Nanobody recognition of a largely helical site on a DUF4325 protein

A protein surface that mixes nonpolar and charged groups poses a double problem: a binder must cover the nonpolar side chains without leaving nearby charges and backbone groups short of water or partners. The site considered here, on a DUF4325 domain-containing protein from Nitrospinota, is such a surface. All structures and binding effects described below are computed, and none has been measured in the laboratory.

Target sequence: MKIKLAEVIGEQLASIDDGKKLFDLLMPVMKEKQNAVLDLSGVKTLLTPFLHGGIGPLFDFYDKGMIMARLSIANASAEQLKKINEYIDNTDRRDTQSTHREIMEDLFDEDDLNDLGM

Starting nanobody: QVQLQESGGGLVQAGGSLRLSCAASGSISDDVFWTWYRQAPGKQREWVATMEPGGILDYASSVEGRFTLSRDNAKNTVYLQMNSLKPEDTAVYYCNLESEEDNYWGQGTQVTVSS

Backbone model:
């Protein structure tokens, strides 16, 4: 499924509410184990609140590996792609580090956790 | 319900500084985005800076290094420290507070930078 964000949502992708429109499009794709292509042609502004509304909630249901396997980005500038990748990495690190650190502290040596640099 | 009040705008000479405040009245959750936008006459609204939940800061390239966000949790207030101001920074500055359930805007404060 190819989603032209500027046509479907708008050229300024700035708000959580606009992000929810993206989430509503992506959730059926993820449920049916299908692929989505986000086409950033014509997008002038891409902000973290939009990504928080659109991509962030997927992490409540799917891990990073599943999301990245199903979601691809087309026609993004280097800056836009960096912002998307940083958002995904920061959101995954928060979930992964919280879960794994708690488990690791219960099960594994503290020195191993310190070697991860967290 | 939440109301936002911007203050601190005014007239300043190029190279000068201003500190904008956005004070929120009412109860605010921890999972909010505080965003400053600006709009010059006849131009589209422009993103300036955002404070994410957890305190992560992001700035437009046109202001990075010159503008700084900060927060006073006791006063429910976000500040925009604007240094090295340029005539291009002249605009009405708007504060926005958004969460998954709420979206609030202030009425704006005018900043005018004379050359």

Numbering is sequential along each chain rather than by an antibody scheme, and residues belong to the nanobody unless marked as the target's. At the start, F33 in CDR1 rests against target I16, T48, P49 and H52, and framework W47 meets target L47. In CDR2, D58 forms a salt bridge with target K83. In CDR3, E98 contacts target S15 and I16 and hydrogen-bonds to the backbone of target I16 and D17, close to the latter's negative charge. Each mutant is built from and compared with the current lead, initially this design.

The mutant E52D/S99N/E100L, written hereafter as E52->D/S99->N/E100->L, is expected to enhance affinity greatly and becomes the current lead. L100 keeps a backbone hydrogen bond to target K20 and adds packing against target H52. The shorter D52 in CDR2 gives up its hydrogen bond and packing with target T48, while position 99 still only grazes target I16. The new nonpolar contact is a plausible source of the gain, although no mutation is isolated.

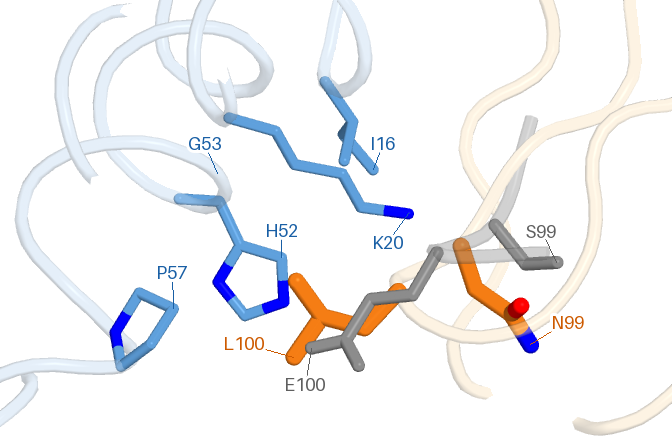
E100->L and S99->N near target I16, K20 and H52, with old side chains in gray, new ones in orange and target residues in blue. Only one of the repeated predictions is pictured each time, with dashes for its possible hydrogen bonds; the discussion ignores those that don't recur across predictions.

F33->I/L100->E is far less likely to bind, by the model. No reliable pose emerges, so the new contacts are unknown. The mutations remove both the aromatic ring and the leucine that lay against target H52, which may leave that patch poorly covered.

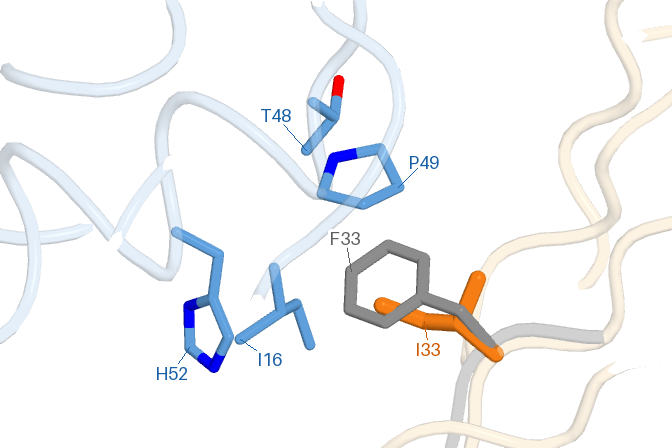
F33->I laid onto the current lead's pose, beside target I16, T48, P49 and H52.

With N99->Q/N103->E, affinity is expected to fall sharply. N103 in CDR3 had hydrogen-bonded to target D17, and glutamate would set one carboxylate beside another. Repulsion is a reasonable inference, but the complex cannot be placed confidently, and Q99 may contribute.

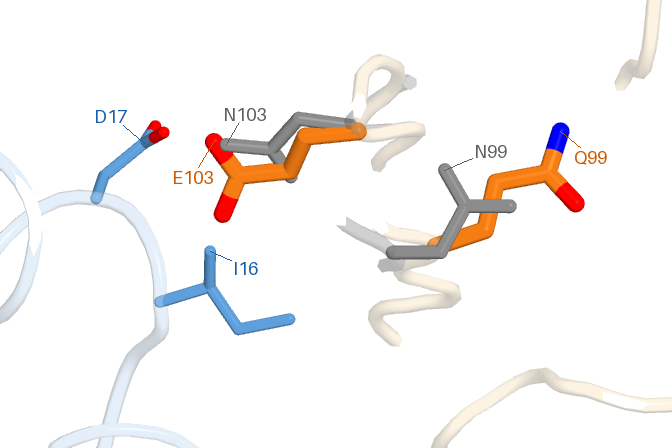
N103->E and N99->Q overlaid on the current lead's pose, near target I16 and D17.

The model rates F33->L/E98->K/L100->W much less likely to bind, and finds no dependable pose. Lysine's side chain cannot accept the hydrogen bonds that E98 took from the target backbone, even though its charge complements target D17. The lost ring at 33 and added bulk at 100 are other possible causes.

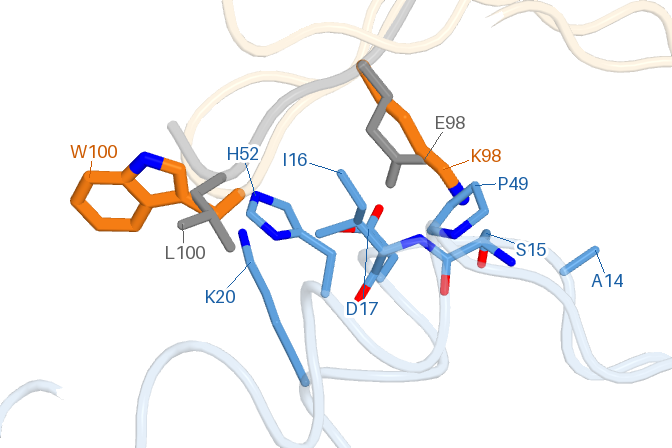
L100->W and E98->K on the current lead's pose, with target I16, D17, K20 and H52.

D30->S/T50->L is expected to enhance affinity, and both mutations are carried forward. In CDR2, T50 scarcely reached target L47 and P49, whereas the longer, nonpolar leucine packs against both. Position 30 in CDR1 makes no lasting contact before or after, so better hydrophobic packing is the likelier explanation.

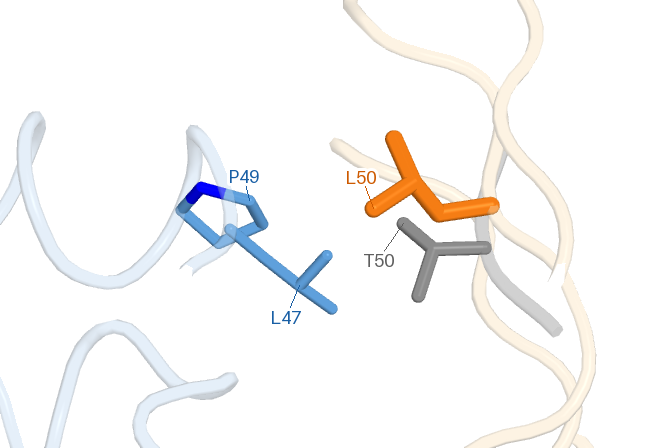
T50->L beside target L47 and P49.

The double reversion L50->T/L100->E is expected to reduce affinity greatly. Polar residues replace the leucines that covered target L47, P49 and H52, and no clear binding mode remains. This supports the value of the leucines as a pair without dividing the credit.

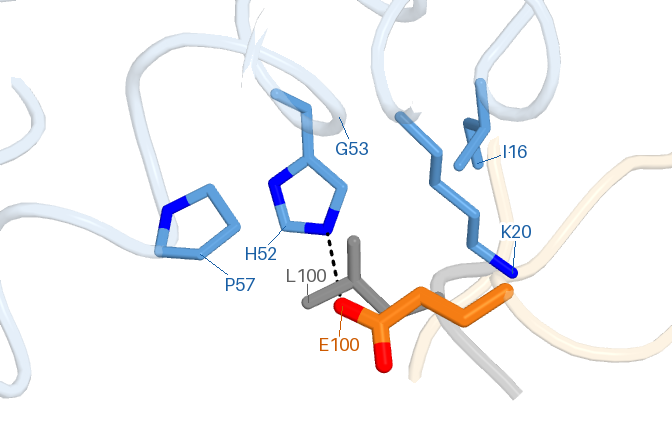
L100->E near target I16, K20 and H52.

F33->V/E98->V/L100->D makes binding far less likely in the model, and the pose is uncertain. Valine has neither the broad face of F33 nor the carboxylate with which E98 bonded to the backbone of target I16. Aspartate also puts a charge where leucine met target H52.

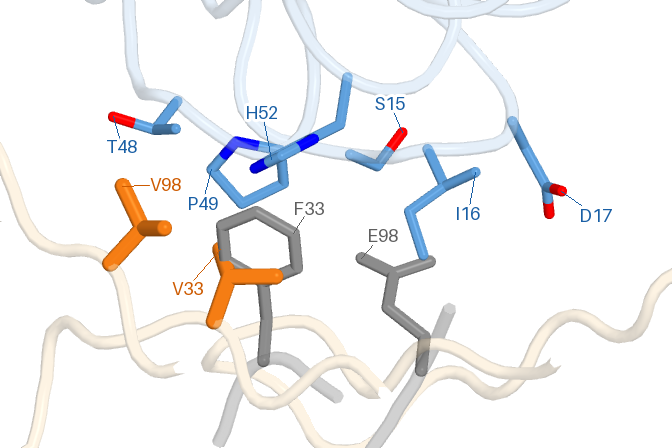
F33->V and E98->V with target S15, I16, D17, P49 and H52.

A large reduction in affinity is expected from L50->T/L100->Q/N103->V. Two packing side chains become polar, while the amide that bonded to target D17 becomes a hydrocarbon. Each exchange appears ill matched to its surroundings, though there is no reliable structure to confirm this.

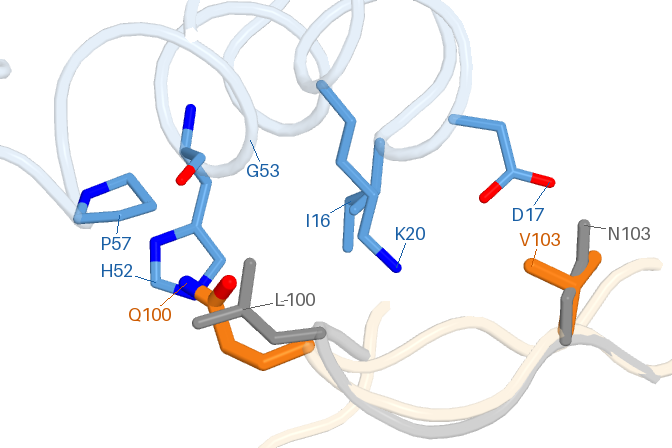
L100->Q and N103->V laid onto the current lead's pose, near target D17, K20 and H52.

E98->L/L100->E is much less likely to bind, by the model. L98 touches target P49 instead of target S15 and I16, and the hydrogen bonding to the target backbone disappears. E100 retains the contacts of L100 and even adds a hydrogen bond to target H52. Elsewhere, framework R45 and W47 lose their backbone hydrogen bonds to target Q12, and N103 loses its bond to target D17. Removing the like charge near target D17 apparently cannot repay these losses.

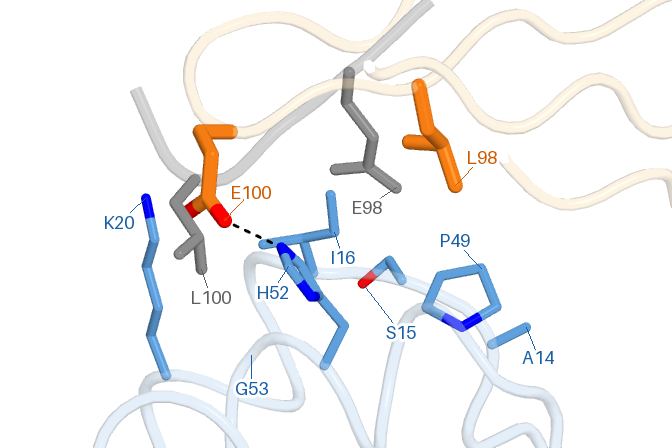
E98->L and L100->E among target S15, I16, K20, P49 and H52.

L50->V/N99->S is expected to leave affinity about unchanged, and the current lead stays. Valine keeps the contact with target P49 but not target L47, and serine, like asparagine, only brushes target I16. A smaller aliphatic residue at 50 thus seems tolerable, and N99 seems to offer little over serine.

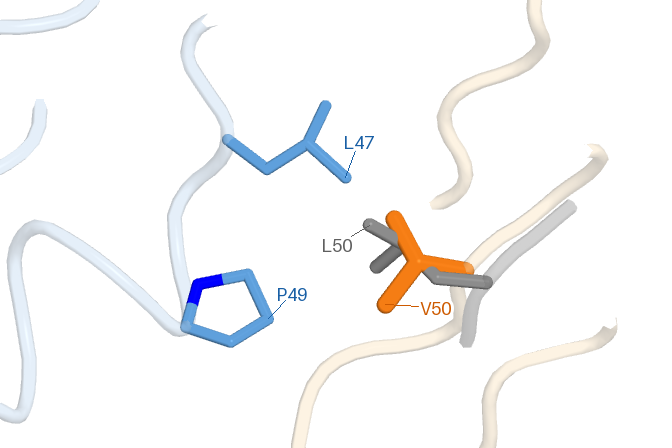
L50->V beside target L47 and P49.

For F33->N/L50->S/D58->I, the model makes binding far less likely and settles on no pose. Small polar groups replace two side chains that packed around target P49, and isoleucine cannot form the salt bridge with target K83. Any of these losses could matter.

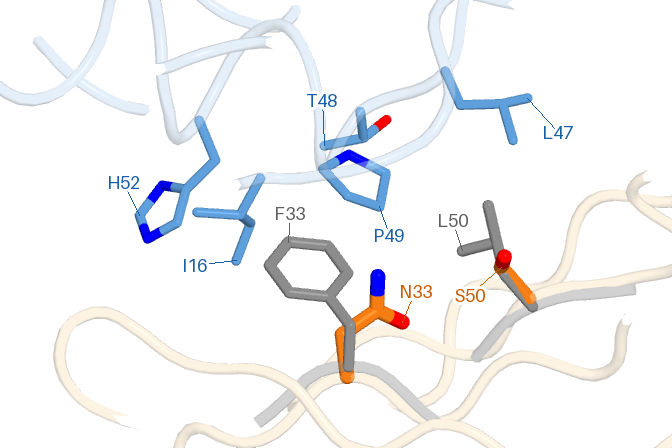
F33->N and L50->S overlaid on the current lead's pose, with target I16, L47, P49 and H52.

L50->Y/N99->G/L100->M is expected to reduce affinity greatly. Yet Y50 adds packing and a hydrogen bond with target T48, and M100 extends its packing to target I16 and K20. Meanwhile W47 loses its backbone bond to target Q12 and its contact with target T45. The bulky tyrosine may shift the framework, or glycine, still marginal to the interface, may loosen CDR3. More local contact need not improve the whole complex.

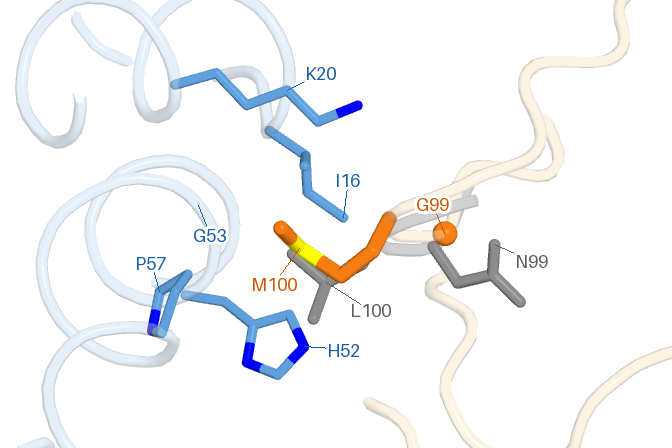
L100->M and N99->G near target I16, K20 and H52.

V32->A/I56->P/D58->E is more likely to bind, by the model, and becomes the current lead. E58 preserves the salt bridge to target K83, and neither position 32 in CDR1 nor 56 in CDR2 makes steady contact before or after. The contacts do not explain the gain; glutamate's longer reach and a loop stiffened by proline are only possibilities.

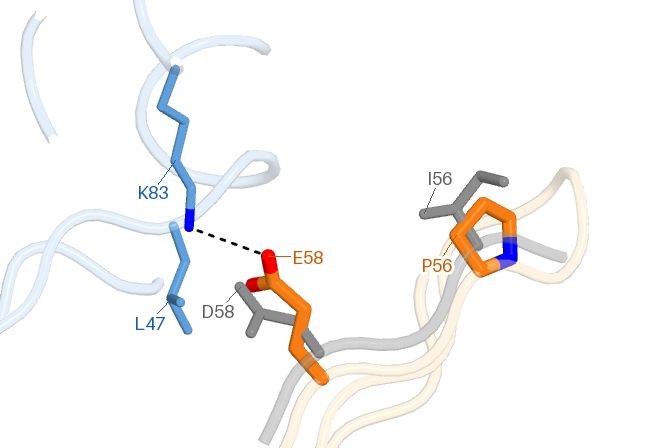
D58->E and I56->P with target L47 and K83.

F33->M/L100->Q is expected to reduce affinity substantially, and yields no trustworthy pose. Methionine is nonpolar but lacks a flat, rigid ring, and glutamine is polar though uncharged. Either may be a poor substitute beside target H52.

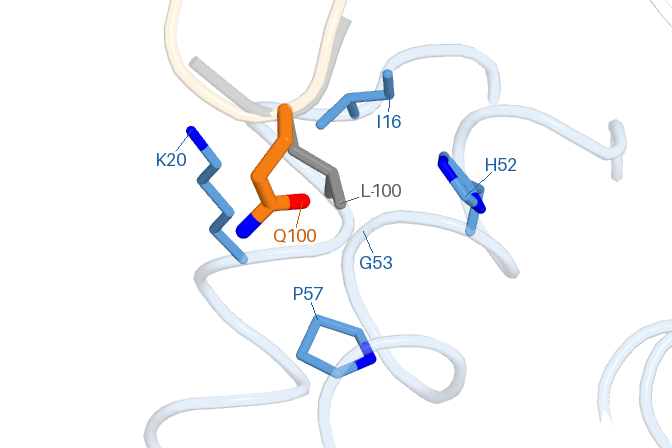
L100->Q on the current lead's pose, near target I16, K20 and H52.

With F33->L/L100->S/N103->S, modelled binding becomes far less likely. All three side chains shrink, which could weaken the packing around target H52 and put target D17 out of hydrogen-bonding reach. The predicted complex is too uncertain to show which occurs.

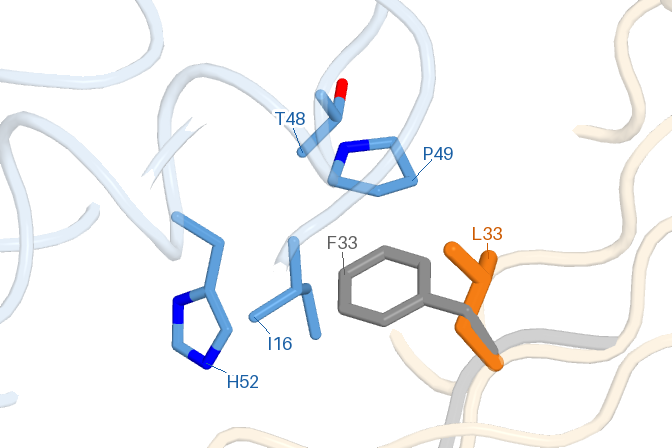
F33->L laid onto the current lead's pose, beside target I16, T48, P49 and H52.

F33->Y/E98->D/N99->L is expected to reduce affinity. Tyrosine keeps the packing partners of phenylalanine, and L99 remains peripheral. The shorter D98 still engages target I16 but loses contact with target S15 and the backbone bond to target D17. Reduced reach at 98 is the most visible explanation, though the other mutations cannot be excluded.

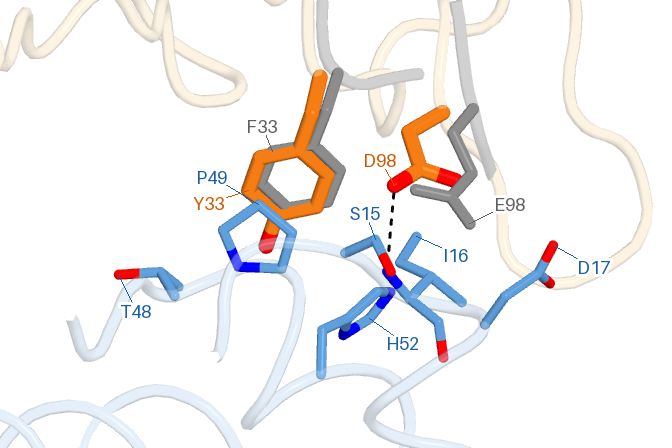
F33->Y and E98->D with target S15, I16, D17, P49 and H52.

E98->L/N99->S/L100->D is far less likely to bind, by the model. L98 lies against target I16 and P49 without the former hydrogen bonds, and S99 and D100 make no lasting contact. F33 loses target I16, and R45 its bond to target Q12. New contacts join W47 to target A14, D52 to target T48 and N103 to target I16, suggesting a shifted interface that does not compensate.

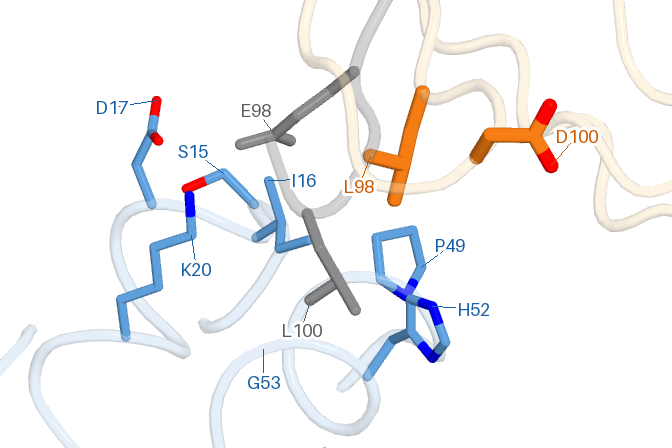
E98->L and L100->D among target I16, D17, K20, P49 and H52.

The best design overall therefore carries D30->S/V32->A/T50->L/E52->D/I56->P/D58->E/S99->N/E100->L. It is far more likely to bind than the starting nanobody, by the model, although its interface is predicted with only moderate confidence.

Final nanobody: QVQLQESGGGLVQAGGSLRLSCAASGSISSDAFWTWYRQAPGKQREWVALMDPGGPLEYASSVEGRFTLSRDNAKNTVYLQMNSLKPEDTAVYYCNLENLEDNYWGQGTQVTVSS

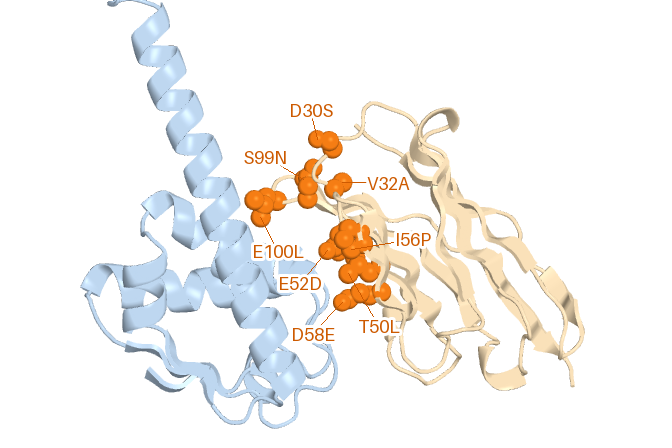
The whole final complex, with the target in pale blue, the nanobody in pale orange and side chains that differ from the start as orange spheres.

The predictions favor a nonpolar center bordered by specific polar contacts. The center consists of an aromatic ring at 33 against target I16, T48, P49 and H52, leucine or perhaps valine at 50 against target P49, and leucine at 100 against target H52, with its backbone bonded to target K20. Around it, they favor glutamate at 98 to reach the backbone of target I16 and D17, a neutral hydrogen-bonding amide at 103 for target D17, and an acid at 58 for target K83. Framework R45 and W47 are best left in place beside target Q12. Because mutations always came in groups, these preferences remain inferences. Within that limit, the predictions argue against losing the ring at 33, placing polar or much bulkier residues at 50 or 100, putting an acid at 103, or replacing E98 merely because it lies near a like charge.